# Side-chain changes in a minibinder against a HIT family protein

The target is a HIT family protein from Micrococcales.

Target sequence: MNCIFCEILYGTEPHQTVWNGISTLGIVPLSPVTEGHVIFMPRKHVRDAAEDPSVTAEVMHDASTYIAHARSQGILGDANIITSIGPAATQSVFHLHVHVVPRQENDGLALPWYSGKTSKGKTP

Starting binder sequence: SFFAKFPNLSFAEKLFLSIMHLVLEAEMRRANRGATPEERARREEYKRLLMEELARYAEFYMRNPRLLARAIAKYVRELRRRR

Predicted complex (target, then binder):
């Protein structure tokens, strides 16, 4: 089975592109977690963020550049940048990809240190 | 949206399914080269059914990558059937 991101990068089928860089591609996933969720990936196939730090740096640079521009346009507010290394961290596709996930107060998207909900109104 | 049907999914599970939708769509598009409208409709149903299975059992598949790979391989075989 082929790597999905390599298929997106080199396949003939269209995808929604938000960033078409020299070394990176940013896309809108088919099932966004939140409005504005995008995924950045290097054109070079590396397994994860640790395999080739220079490639990771290029992806982070381009993702950050996109974020800065989107914020200046009022399209993006607060966000998480998330990437996973290895199956124990829930990586399921072994081509480096970086999620940019817009966040809003009370959106219910939990992190290990934050439920995605305010602590106000706790009940017994 | 797809996630509205599965309100108990965690953030991590939603990220997983967001990736899986890309995977299943790409395999369906490959199978649909030259497909009839009936074949496309059947294959869209296969994709929908597997996406729902992955959503219902997301934590299981995230923790069992070999079983995930088996489920995806079965889906690909079903897409390629001409009956």
């Amino acid at each position: 089975m082929n790597c999905i991101f390599c298929e997106i990068l080199y396949g003939t089928e269209p995808h929604q592109t938000v960033w078409n860089g020299i070394s990176t591609l940013g896309i809108v996933p088919l099932s966004p977690v939140t409005e504005g969720h995008v995924i950045f990936m290097p054109r070079k196939h590396v397994r994860d963020a640790a395999e080739d730090p220079s490639v990771t740096a290029e992806v982070m640079h381009d993702a950050s550049t996109y974020i800065a521009h989107a914020r200046s346009q009022g399209i993006l507010g607060d966000a998480n940048i998330i990437t996973s290394i290895g199956p124990a961290a829930t990586q399921s596709v072994f081509h480096l990809h970086v999620h940019v996930v817009p966040r809003q107060e009370n959106d219910g998207l939990a992190l290990p240190w934050y439920s995605g909900k305010t602590s106000k109104g706790k009940t017994p | 949206s797809f996630f509205a049907k599965f309100p108990n999914l965690s953030f991590a599970e939603k990220l997983f399914l967001s990736i899986m939708h890309l995977v299943l769509e790409a395999e369906m598009r490959r199978a649909n080269r030259g497909a009839t409208p009936e074949e496309r409709a059947r294959r869209e149903e296969y994709k929908r059914l597997l996406m729902e299975e992955l959503a219902r059992y997301a934590e299981f598949y995230m923790r069992n990558p070999r079983l995930l790979a088996r489920a995806i391989a079965k889906y690909v075989r079903e897409l390629r059937r001409r009956r």

All structures and outcomes here come from computed predictions of the interface, and no affinity was measured.

## The hydrophobic patch around target V33

The first variant, F11Y/A73T, had greatly reduced predicted binding relative to its parent, the starting design. Binder F11, on the first helix, had rested against target V33, I82, V101, L109, A110 and L111, while A73, on the fourth helix, only grazed target M1. The variant could not be placed reliably on the target. A tyrosine hydroxyl may be costly to bury among such nonpolar groups, although A73T could also have contributed.

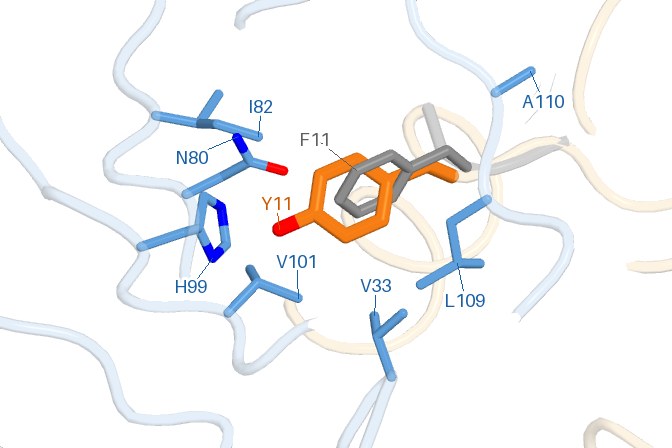
F11Y laid onto the parent's pose near target V33, I82, V101 and L109, with the old side chain gray, the new one orange and target residues blue. Dashes in these pictures mark polar contacts in a single prediction; the text goes by what most predictions agree on, which may be fewer bonds.

K14L also cut predicted binding sharply. One helical turn from F11, the binder's lysine had lain against target V33 and L109. Leucine might seem a natural partner for these, but no dependable complex emerged. Lysine may suit the site because its long carbon chain can cover nonpolar groups while its charged tip stays in water.

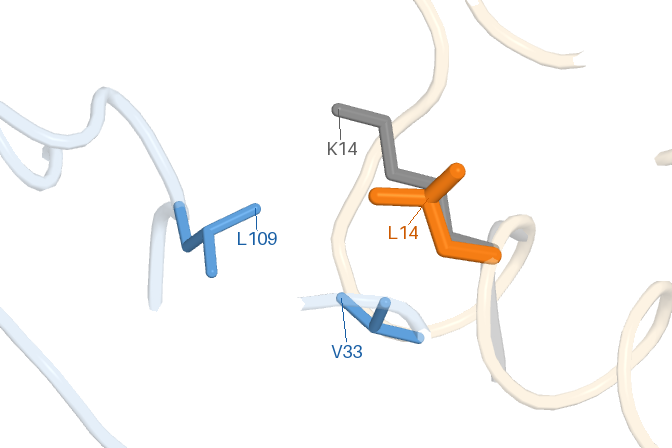
K14L laid onto the parent's pose beside target V33 and L109.

## The first helix and the target's flanking loops

With F16I/L22I, predicted binding was reduced. Binder position 16 still touched target S92, but position 22 traded target L30 for P29. Binder A26 gained contact with target I4, and binder I72 lost target M1. Isoleucine branches closer to the backbone than leucine, which may have redirected the packing, though neither change was tested alone.

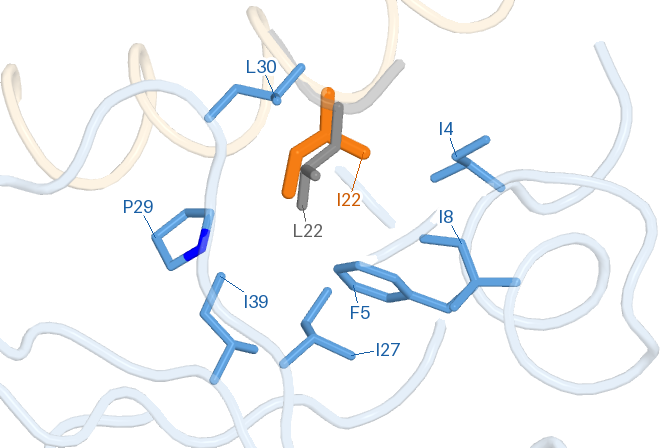
L22I among target I4, P29 and L30.

Predicted binding fell for F11W/A26Y as well. Both changes added bulk to the binder, one in the hydrophobic patch and one where alanine had just reached target I4. Crowding at either site is plausible, but the modelled complex was too uncertain to show it.

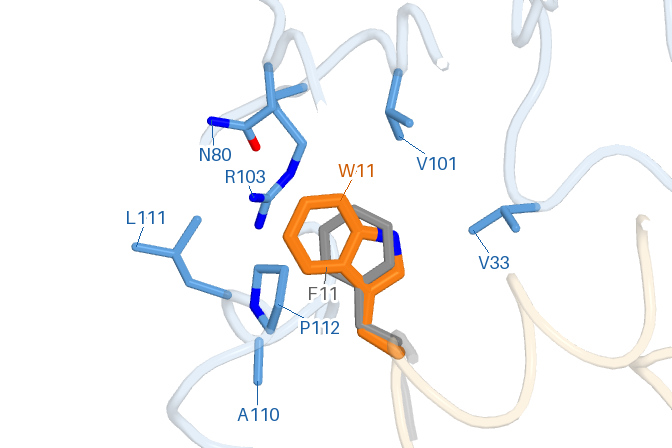
F11W near target V33, V101, A110 and L111.

E25I brought a large reduction in predicted binding. The binder's glutamate had leaned on target L30, and the variant had no trustworthy pose. A nonpolar neighbour was evidently not enough to favor isoleucine, perhaps because its branched shape fitted poorly at this point on the helix.

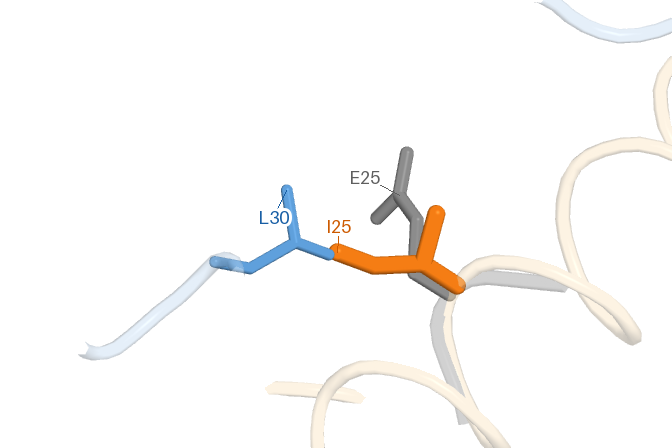
E25I laid onto the parent's pose next to target L30.

The A26L/R29V variant showed reduced predicted binding. Binder A26 had only brushed target I4, whereas leucine reached I4, I8 and E13. Binder R29 had been in marginal contact with target E13 and P14, and valine settled against E13, while binder I72 lost target M1. The added packing may not have paid for placing nonpolar groups beside a glutamate and removing a nearby positive charge.

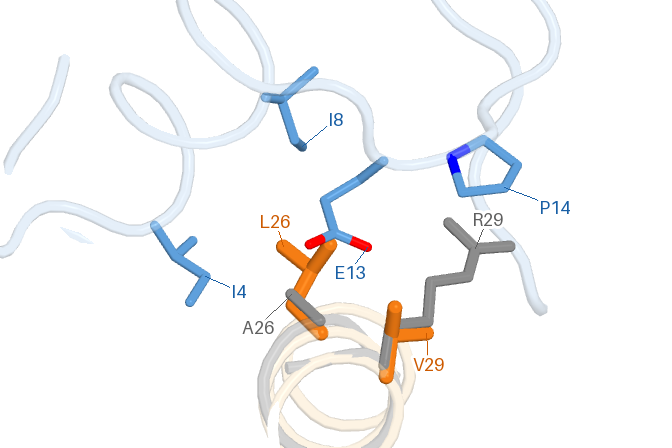
A26L and R29V facing target I4, I8, E13 and P14.

M20F lowered predicted binding too. The binder's methionine had skimmed target S92 and V93, and phenylalanine skimmed only S92, so the ring found no new surface to cover. Elsewhere, binder F11 gained contact with target R103. These small differences did not clearly explain the loss.

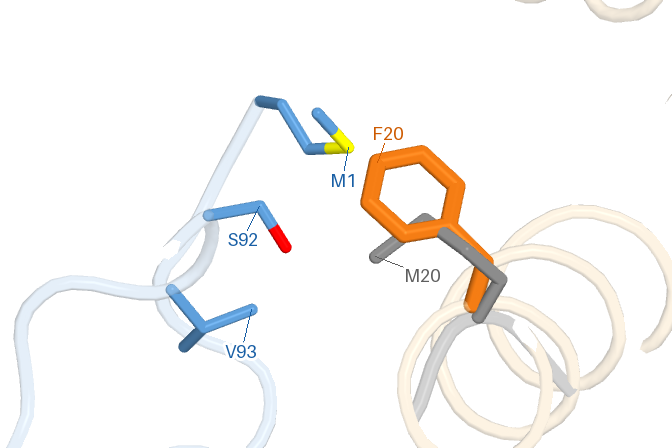
M20F near target S92 and V93.

## Target H97 and H99, and the surface around L30

I19E greatly improved predicted binding, and this variant became the parent. Isoleucine, in the binder's first helix, had sat against target V93, H97 and H99. Glutamate kept all three contacts and added hydrogen bonds to both histidines. A site can be well packed and still leave polar groups without partners, and the carboxylate probably helped by supplying what a hydrocarbon could not.

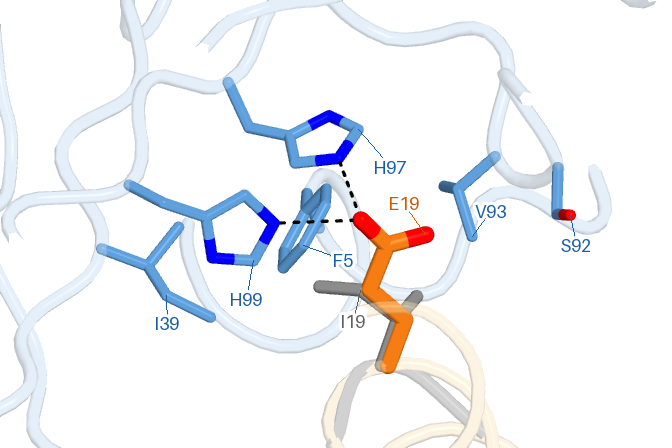
I19E beside target V93, H97 and H99.

For E19Y/E25Y, predicted binding dropped steeply. The changes removed the binder carboxylate that paired with target H97 and H99 and put another large ring beside target L30. No reliable pose was found. Losing the histidine bonds was a likely cost, but crowding by either tyrosine may have added to it.

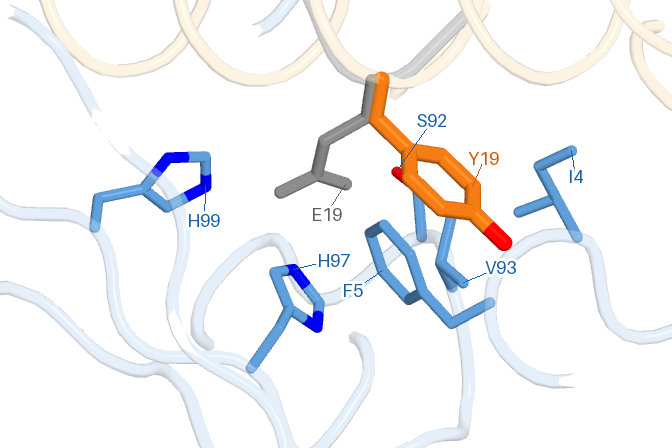
E19Y laid onto the parent's pose near target V93, H97 and H99.

E25A/L50M improved predicted binding, and both changes were carried forward into the new parent. Where binder E25 had rested on target L30, alanine made only glancing contact with L30 and E13. Position 50, on the binder's second helix, had no consistent target contact as leucine or methionine, and binder K14 lost its contact with target L109. Alanine favors helices, and removing an acid near target E13 may have eased repulsion. That would fit the result with isoleucine only if its bulk outweighed the same relief. An indirect benefit from L50M remained possible.

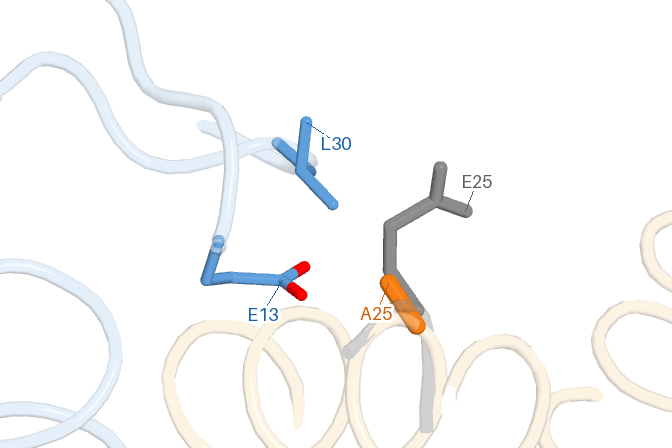
E25A near target E13 and L30.

M20Q left predicted binding essentially unchanged and was not kept. In place of methionine's faint contacts, the binder's glutamine formed a hydrogen bond to target S92. Binder E19 also bonded to S92 but lost target V93, and binder I72 lost target M1. The gains and losses may have cancelled, and hydrogen bonds at an interface's edge often add little because water can supply them too.

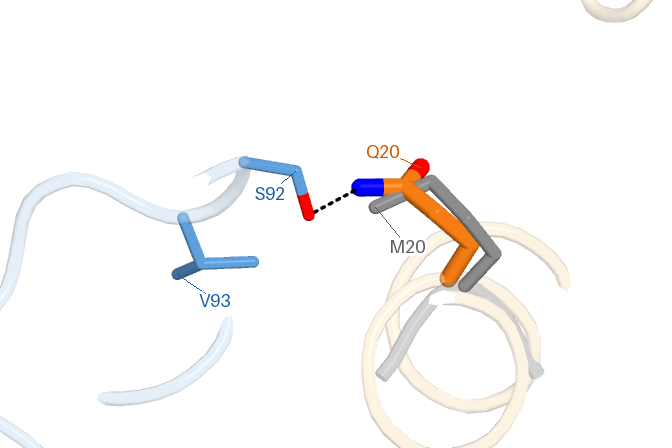
M20Q beside target S92 and V93.

## From the target's N-terminal region to its strands

Predicted binding was reduced by V23I/R29V. In this parent, binder R29 formed a salt bridge with target E13 and lay against P14, and valine kept only the P14 contact. Binder position 23 touched target I4 before and after. Binder M51 gained target L30, but binder L22 lost target I4 and L30, and binder S18 lost its hydrogen bond to the target S31 backbone. The salt bridge may have helped seat the helix, although the larger residue at 23 could also have disturbed it.

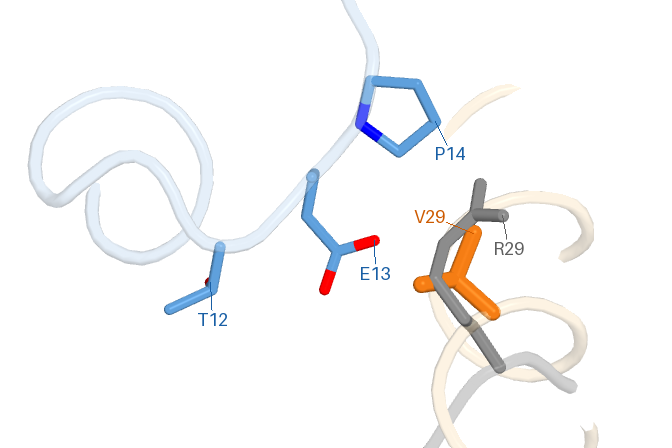
R29V near target T12, E13 and P14.

F11M/L15F likewise reduced predicted binding. Methionine at binder position 11 kept target I82, L109 and L111 but gave up V33 and V101. Phenylalanine at 15 took over those two, reached target H37 and retained the leucine's contacts with I82 and H99. Binder A12 and K14 also gained target T90 and L109, respectively. Moving the ring one turn along the helix thus kept the patch covered, but perhaps with a poorer fit.

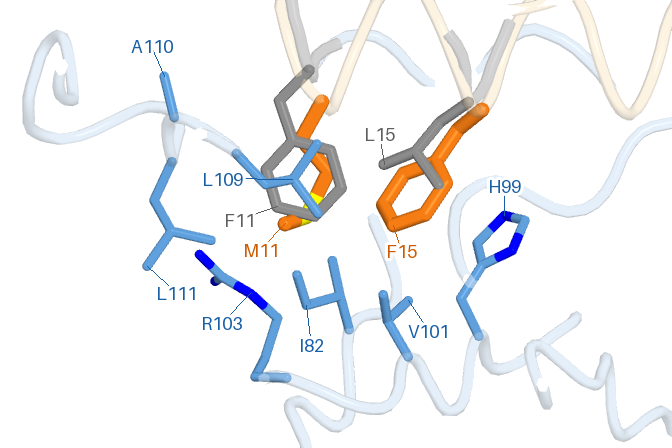
F11M and L15F against target I82, H99, V101, L109 and L111.

With E19D, predicted binding stayed about the same, and the parent kept its glutamate. The binder's shorter aspartate no longer packed against target H99, but it still touched V93 and H97 and hydrogen bonded to both histidines. This suggested that the carboxylate mattered more than the exact length of the chain carrying it.

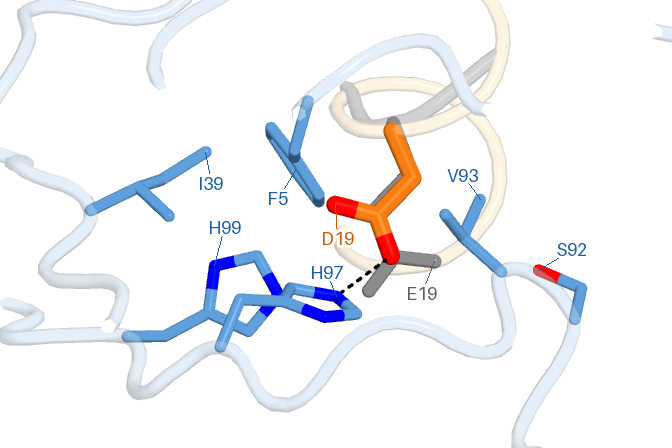
E19D beside target V93, H97 and H99.

A large fall in predicted binding followed F11W/R29E. The binder's tryptophan lost target V33 and L111 but reached N80, R103, A110 and P112, with a hydrogen bond to the A110 backbone. Glutamate at binder position 29 gave up the salt bridge to target E13 and the contact with P14, leaving two acids near each other. Binder K14 and M51 gained contacts, but S18 lost its bond to target S31, and L22 lost target I4 and L30. Those same losses had accompanied V23I/R29V, which pointed to a role for the arginine without clearing the tryptophan.

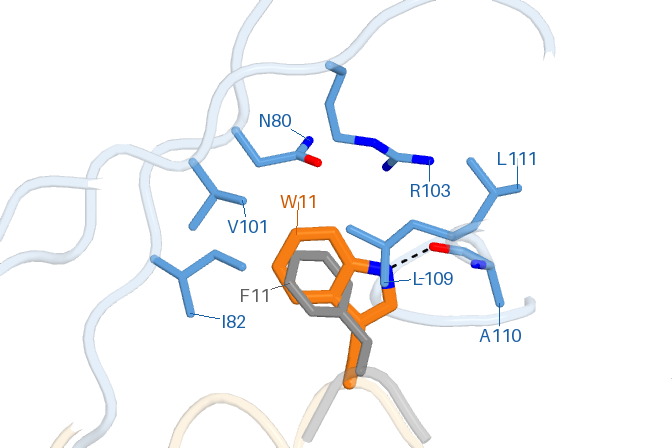
F11W among target N80, I82, V101, R103, L109 and A110.

## The loops carrying target S31 and S92

H21Q strongly reduced predicted binding. Binder H21 had packed against target L30 and S31 and hydrogen bonded to S31. Glutamine kept the L30 contact and the hydrogen bond, and added one to the S31 backbone. However, it no longer packed on S31, and binder S18 lost its own bond to that backbone. The flat histidine ring may have fitted the loop better, while glutamine may have competed with S18.

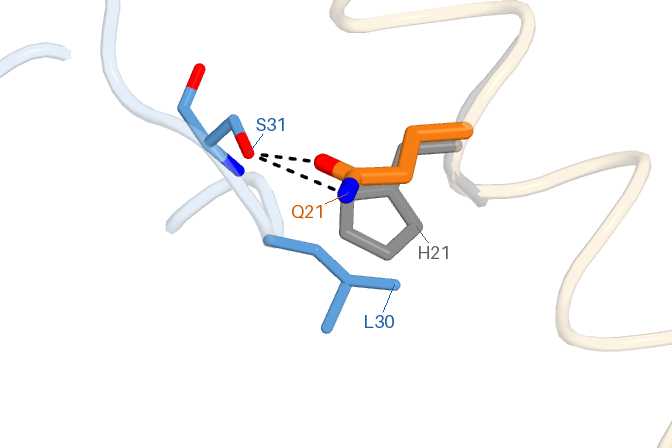
H21Q beside target L30 and S31.

M20E gave much reduced predicted binding. The binder's new glutamate only grazed target S92, and the binder shifted on the target. Binder E19 lost target V93, L22 lost target I4, and I72 lost target M1. Since the similarly sized but neutral glutamine had been tolerated, charge was the likely cause, possibly through repulsion with neighbouring binder E19.

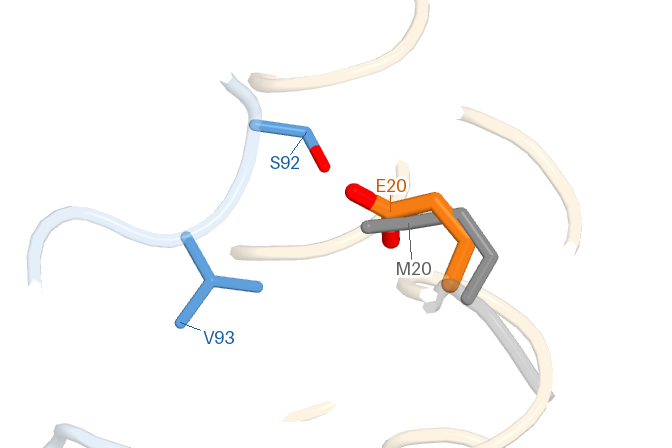
M20E near target S92 and V93.

## The interface as a whole

The best design carried I19E/E25A/L50M. Its predicted binding was greatly improved over the start, and its interface was modelled with confidence.

Final binder sequence: SFFAKFPNLSFAEKLFLSEMHLVLAAEMRRANRGATPEERARREEYKRLMMEELARYAEFYMRNPRLLARAIAKYVRELRRRR

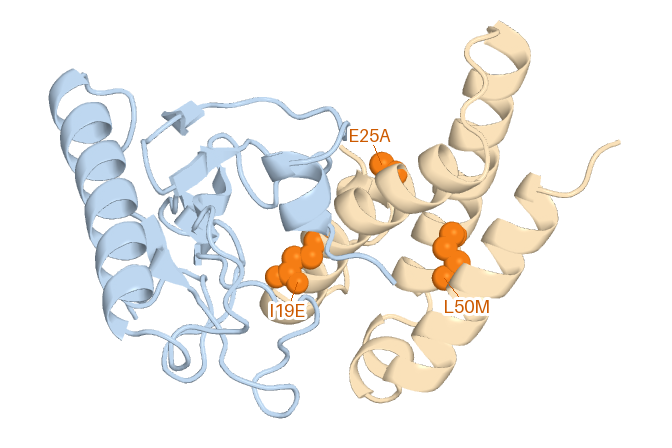
The final complex, with the target pale blue, the binder pale orange and the side chains that differ from the start as orange spheres.

The predictions favored an interface carried mainly by the binder's first helix, with a carboxylate at position 19 pairing with target H97 and H99. Either glutamate or aspartate served. Binder F11 and L15 covered the nonpolar surface around target V33, I82 and V101, with lysine preferred over leucine at 14. Every replacement of F11 fared worse, though always alongside another change.

At the target's L30 and S31 loop, the predictions favored binder H21, with S18 bonding to the backbone and L22 bridging target I4 and L30. Farther along the binder, the favored arrangement had small residues at 25 and 26 and arginine at 29 opposite target E13, though the support for it came mostly from paired changes. Binder position 20 accepted methionine or glutamine.

The predictions argued against an acid or an aromatic ring at binder position 20, isoleucine at 25, and changes that loosened the hold of S18 and L22. Extra bulk and extra contacts were unreliable guides. The clearest predicted gain came from giving the target's histidines a polar partner while preserving the packing around them.